# Fitting a helical minibinder to a GSKIP domain

A surface that mixes nonpolar side chains, charges and exposed backbone poses a chemical problem: a partner must cover the oily groups without leaving polar ones stranded away from water. The target here, a GSKIP domain-containing protein from Mucorales, presents such a mixture across strands, loops and helices.

Target sequence: MRFGSLSAELDTITKEFDYGIVPGSATVFVRDEVNGIGRLDLTLLEGVMIIIEVTDQGYKVTSCSPLCNVDPALSTAHKVQSHLEQPFESMENLLMTVSPMFRDRFQQALFDKLQSVQQSEQQKSLQPQQQDTTSHSFDDWIN

Starting binder, 75 residues: SKKLKKLRKKVEQIAKEAKENVDKFAERIMEEYNQLGYKEEAEERAKQLKENLEKRLQEIMDYIDELEAEEAAQQ

Here is the predicted structure of the unmutated complex.
Amino acid sequence: MRFGSLSAELDTITKEFDYGIVPGSATVFVRDEVNGIGRLDLTLLEGVMIIIEVTDQGYKVTSCSPLCNVDPALSTAHKVQSHLEQPFESMENLLMTVSPMFRDRFQQALFDKLQSVQQSEQQKSLQPQQQDTTSHSFDDWIN
Amino acid sequence: SKKLKKLRKKVEQIAKEAKENVDKFAERIMEEYNQLGYKEEAEERAKQLKENLEKRLQEIMDYIDELEAEEAAQQ
């Protein structure tokens, strides 16, 4: 049994993985607290749209579609297809399994967090949370 | 320029493919989740997906227009 609101977890998911998917693409469309079922969709950096179901059994992909019929979207969509309906223990395991670009972003994010803790101990200063929301690149989105 | 015209044509072809694929994805959302009792949620999400795609495509076309205007100003 999951402690806390399913809806709050779904909201956390849409924010915590934005660095490794198409930014702003994670959207919750089912919040069934009575039955403990959440559903969201997102777009992988490789250009694959997927639907993820969140329950107390884990996280699983129920559907996928490449945005365009070119690589790397096609090959990643085939990878996702081979894992349809297979539950994962975490969003990280799911995304790292199907998305090489997410894996790279995850490793960088982990490195940045470790460096942030090290710097915070040295400085003991108030740091405004600055996120560099660089503009979307056509090449990243289309390729 | 010839490079920008090629880019515009490529983007238009990709936009056509993306619209078709988003329509198919939206149909899957509606078929699968209507039978499970999530009809309103599925319909709203399908509508949002199509609207988001159109908005993103317009942003790309606007950016190409900007590049063409910058190129013309440099001539």
């Amino acid at each position: 049994m999951r402690f806390g609101s399913l809806s709050a977890e779904l909201d956390t998911i849409t924010k915590e993985f934005d660095y490794g998917i198409v930014p702003g693409s994670a959207t919750v469309f089912v919040r069934d607290e009575v039955n403990g079922i959440g559903r969201l969709d997102l777009t992988l950096l490789e250009g694959v749209m997927i639907i993820i179901e969140v329950t107390d059994q884990g996280y699983k992909v129920t559907s996928c579609s490449p945005l365009c019929n070119v690589d790397p979207a096609l090959s990643t969509a085939h990878k996702v297809q081979s894992h349809l309906e297979q539950p994962f223990e975490s969003m990280e395991n799911l995304l790292m399994t199907v998305s090489p670009m997410f894996r790279d972003r995850f490793q960088q994010a982990l490195f940045d967090k470790l460096q942030s803790v090290q710097q915070s101990e040295q400085q003991k200063s108030l740091q405004p949370q600055q996120q560099d929301t660089t503009s979307h690149s056509f090449d990243d989105w289309i390729n | 320029s010839k490079k920008l015209k090629k880019l515009r044509k490529k983007v238009e072809q990709i936009a056509k493919e993306a619209k078709e694929n988003v329509d198919k994805f939206a149909e899957r959302i509606m078929e699968e989740y209507n039978q499970l009792g999530y009809k309103e949620e599925a319909e709203e999400r399908a509508k949002q997906l199509k609207e988001n795609l159109e908005k993103r495509l317009q942003e790309i076309m606007d950016y190409i227009d900007e590049l063409e205007a910058e190129e013309a100003a440099q001539q």

All structures and binding effects are computed rather than measured, and may be mistaken. Each trial mutates the template, meaning the best binder so far.

## Helix 1 and the connecting loop

Trial 1 makes I14M, which likely favors complex formation in the model. The starting binder has no reliable placement, whereas the variant settles with M14, in helix 1, against target loop residue C68. Methionine is longer and more flexible than isoleucine and may reach this loop more easily. The variant becomes the template.

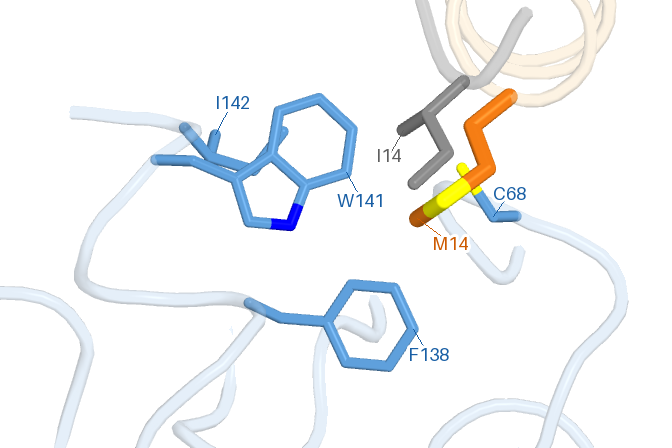
I14M near target C68, F138, W141 and I142, with the old side chain gray, the new one orange and target residues blue. Here and below, any dashes link polar atoms that lie close in one sampled model; only those that persist from model to model count as bonds in the text.

Carrying L36E and I60N, the binder of trial 2 is predicted to attach more firmly. In the binder's loop, L36 only grazes target R39, but E36 forms a salt bridge with it. Binder E41 also gains contact with target F29. Position 60, in helix 2, makes no lasting contact before or after, so the charge pair is the likelier cause, though it is not tested alone. Both mutations are kept.

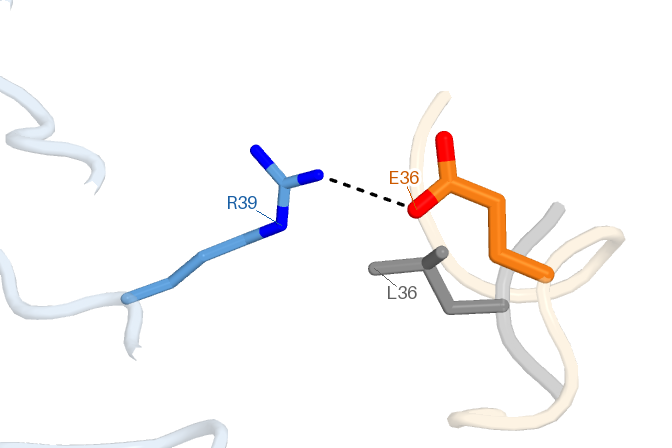
L36E beside target R39.

## The two helices across the sheet

With L53I, R56Y and N60I in trial 3, the modelled complex seems more loosely bound. These helix 2 positions previously have no steady partners. Now I53 meets target L67 and Y56 meets target V22, while I60 stays free. However, helix 1 loses the hydrogen bond from N21 to target N69 and the packing of F25 against target D41, and such losses may outweigh the gains. The template stands.

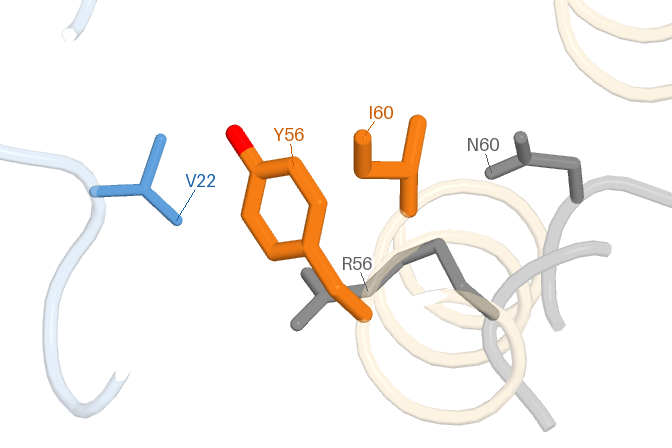
R56Y and N60I, with target V22.

Trial 4 combines N21T, R28Q and E36W, which are expected to weaken binding greatly. In the template, N21 hydrogen-bonds to target N69 and the backbone of P66 and L67, R28 bonds to target S63 and the C64 backbone, and E36 pairs with target R39. The variant cannot be placed reliably. Shortening two polar side chains and removing the acid plausibly dismantles this network, and none of the mutations is kept.

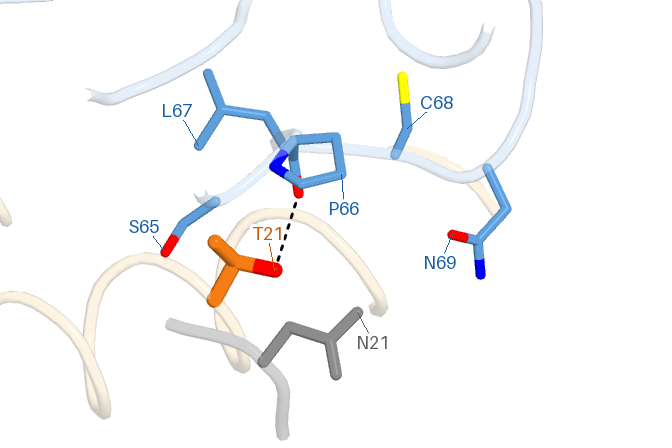
N21T beside target S65, P66, L67, C68 and N69.

Following L49E, R56Y and N60I in trial 5, the binder is predicted to bind far more strongly. It shifts on the target, and two previously unengaged positions find partners. Y56 lies against target V22, L45 and F138 and hydrogen-bonds to the L45 backbone and W141, while I60 rests on target F138 and W141. Binder L7 also reaches target W141 and I142, although binder N21 gives up some hydrogen bonding.

Covering this aromatic patch probably compensates for an awkward feature: where L49 skims target D41, E49 puts one negative charge near another. Trial 3 also contains Y56 and I60, so their value appears to depend on having E49, retaining L53, or both. All three mutations enter the template.

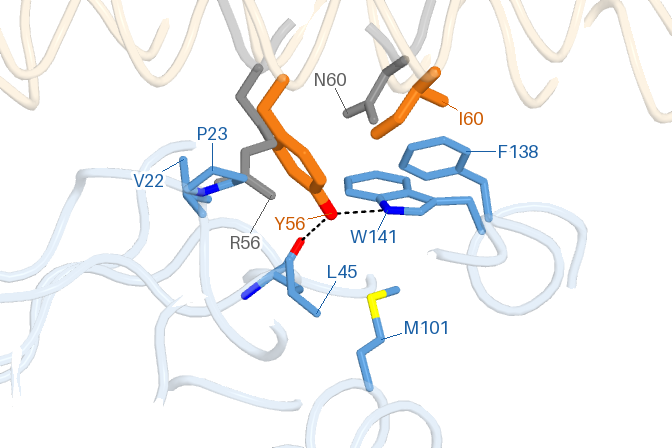
R56Y and N60I near target V22, L45, F138 and W141, with the old binder laid onto the new pose.

## Around the target's loops and strands

The A15R variant of trial 6 will presumably show stronger binding than the template, according to the prediction. Neither side chain at this helix 1 position holds a target contact. Binder Q13 and V22 gain packing against target C68 and L67 respectively, but the contacts do not reveal how arginine brings this about. R15 is carried forward.

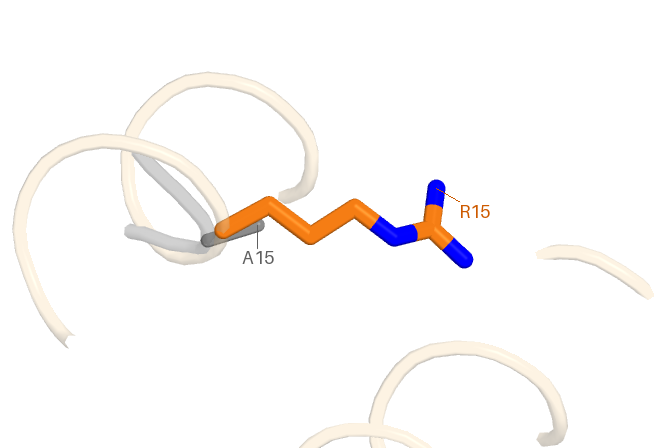
A15R, with no target residue close enough to be drawn.

In trial 7, N52L likely leaves predicted complex formation about the same. N52, in helix 2, touches target G24 and hydrogen-bonds to its backbone, whereas leucine keeps only the packing. The bond may be worth little, or new ones from binder K10 and R28 may offset it. The template retains N52.

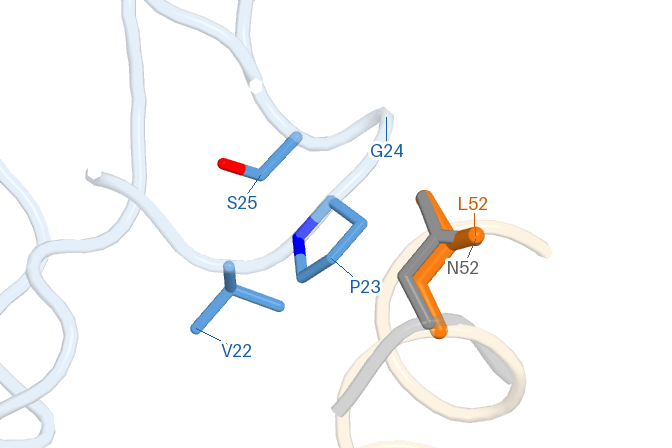
N52L beside target V22, P23, G24 and S25.

Carrying M14P and E49I, the binder of trial 8 is expected to attach far less firmly. M14 nestles among target L67, C68 and W141, but P14 scarcely reaches C68. The binder shifts, and its L7, K10 and V11 lose contacts at target W141 and I142. Proline lacks the backbone hydrogen that a helix needs, so distortion may overwhelm any benefit from I49 removing the charge near target D41. Both mutations are discarded.

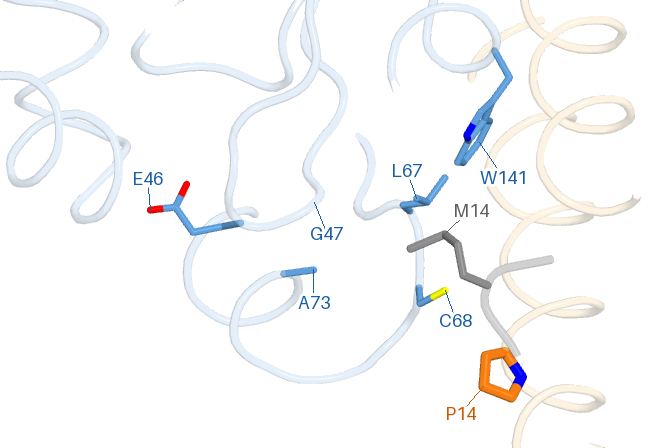
M14P near target G47, L67, C68 and W141.

With R28Q in trial 9, the computed complex seems about as tightly bound. R28, in helix 1, now only brushes target S63 and S65. Glutamine hydrogen-bonds to S63, while binder I29 loses contact with target I51. This tolerance suggests that the other mutations drive the loss in trial 4, although the pose has since changed. R28 stays.

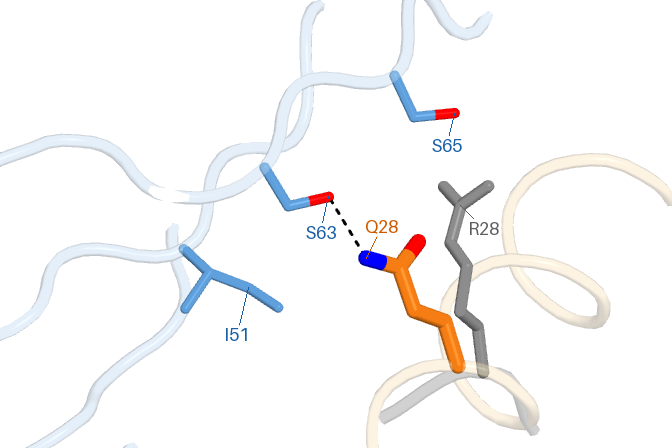
R28Q beside target I51, S63 and S65.

Trial 10 pairs E49T with L53A and is expected to weaken binding severely. In the template's helix 2, E49 leans on target M49 and L53 on target L67. The variant has no dependable binding position. Smaller side chains may leave gaps over these nonpolar residues, but the two effects cannot be separated. Neither mutation is adopted.

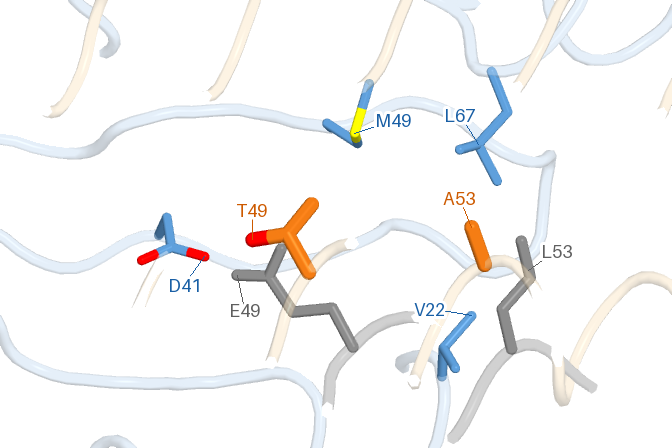
E49T and L53A near target V22, D41, M49 and L67.

Following M14W in trial 11, the binder is predicted to bind far more weakly. Tryptophan keeps methionine's target partners, L67, C68 and W141, and adds E46 and G47. Yet binder Q13 and V22 lose their hold on target C68 and L67. The rigid ring may prop helix 1 away from the loop, so touching more residues need not mean fitting better. M14 remains.

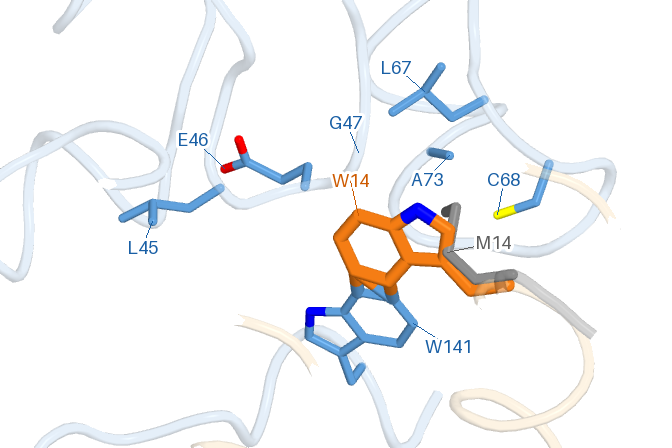
M14W among target E46, G47, L67, C68 and W141.

The E17M, A18Y and N52Y variant of trial 12 is predicted to show much weaker binding than the template. Beforehand, E17 and N52 hydrogen-bond to the target backbone at N69 and G24, and little A18 sits against target L67. Afterward, no trustworthy arrangement emerges. Crowding by Y18 and lost polar bonds are both plausible causes, and the template is unchanged.

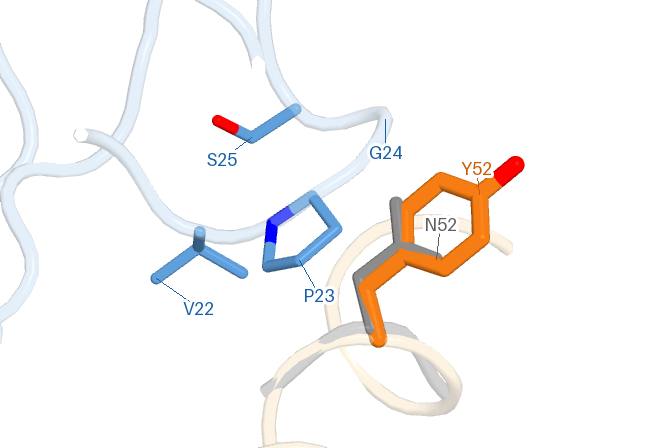
N52Y beside target V22, P23, G24 and S25.

## The rim and the aromatic patch

Trial 13 introduces K3P, Q35R and E59L, which likely disfavor complex formation strongly in the model. K3 rests on target I142, while Q35 lightly touches target F29 and V30, and E59 grazes target F138. Such modest contacts hardly explain why the variant loses its defined placement, though proline might disturb the start of helix 1. The mutations are dropped.

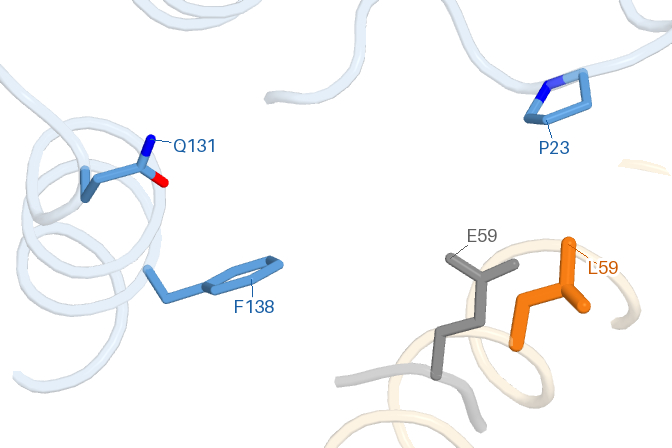
E59L near target P23, Q131 and F138.

Carrying K3N, the binder of trial 14 is predicted to attach with about equal firmness. Asparagine lies against target I142 as lysine does, suggesting that this contact needs no positive charge. The template keeps K3.

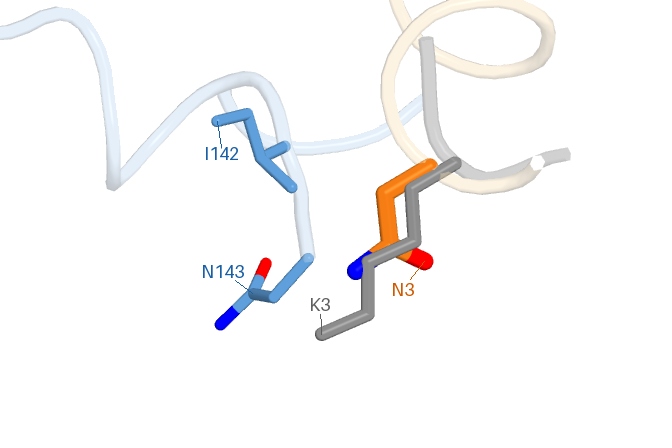
K3N beside target I142 and N143.

With V11E, E17D and Y33P in trial 15, the modelled complex seems far more loosely bound. In the template's helix 1, V11 contacts target W141, E17 reaches target C68 and N69, and Y33 covers target F29 and R39. The variant finds no convincing seat. A charge against tryptophan, a shortened acid or a helix-breaking proline could each be responsible, and none is retained.

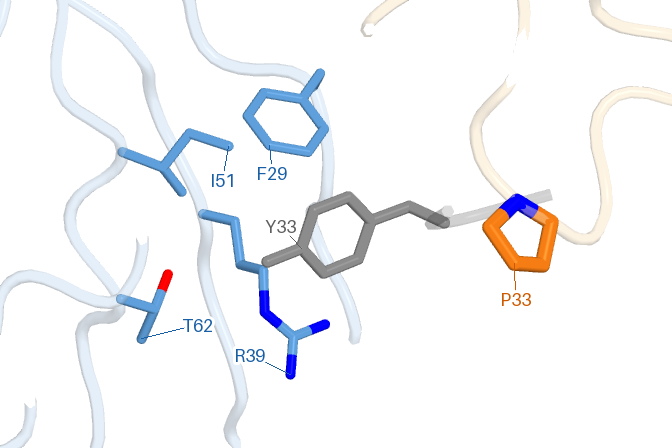
Y33P near target F29, R39, I51 and T62, with the variant laid onto the earlier design's pose.

In trial 16, Y56M is expected to weaken binding sharply. Y56 spans target V22, L45 and F138 and hydrogen-bonds to the L45 backbone, and with methionine the binder's position becomes uncertain. This single mutation isolates the tyrosine's importance. A flexible nonpolar chain apparently cannot replace a flat ring tipped with a hydroxyl, although the shares of ring and hydroxyl remain unknown. Y56 stays.

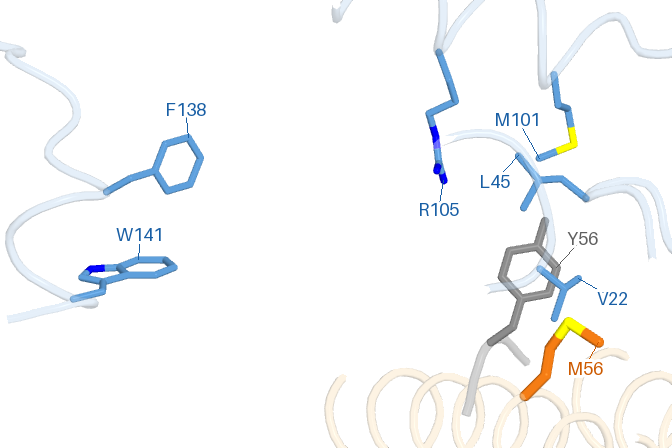
Y56M among target V22, L45, M101, R105, F138 and W141.

## The whole interface

The best design is the template from trial 6, predicted to bind far better than the start. It carries I14M, A15R, L36E, L49E and R56Y, with the original I60 restored.

Final sequence: SKKLKKLRKKVEQMRKEAKENVDKFAERIMEEYNQEGYKEEAEERAKQEKENLEKYLQEIMDYIDELEAEEAAQQ

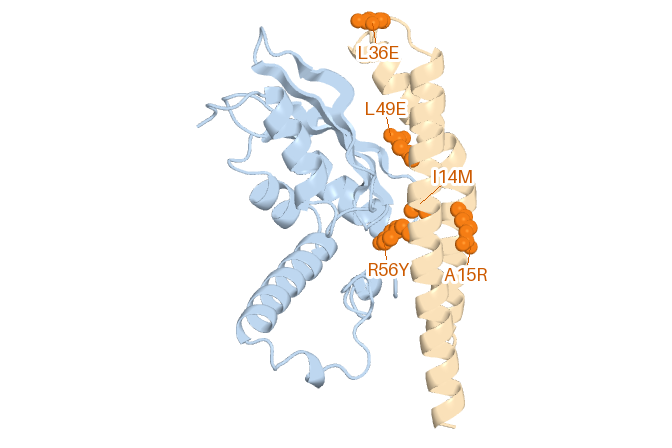
The final complex, with the target pale blue, the binder pale orange and side chains that differ from the start as orange spheres.

The predictions favor nonpolar cover over two target regions. Around target F138 and W141, the binder supplies tyrosine at 56, supported by aliphatic L7, V11, L57 and I60. At target L67 and C68, it supplies flexible methionine at 14, small A18 and L53, with E17 and N21 bonding to the target backbone. Binder F25, I29 and Y33 cover the sheet, and R45 pairs with target D41.

Binder R15 is favored for unclear reasons. E36 and E49 arrive only alongside other mutations, and the E36 salt bridge is not among the final contacts. Binder positions 3, 28 and 52 tolerate asparagine, glutamine and leucine respectively. The predictions disfavor tryptophan at 14 and methionine at 56. With less certainty, since these changes come in groups, they also disfavor helical prolines, charge at 11, bulk at 18, and smaller side chains at 49 and 53.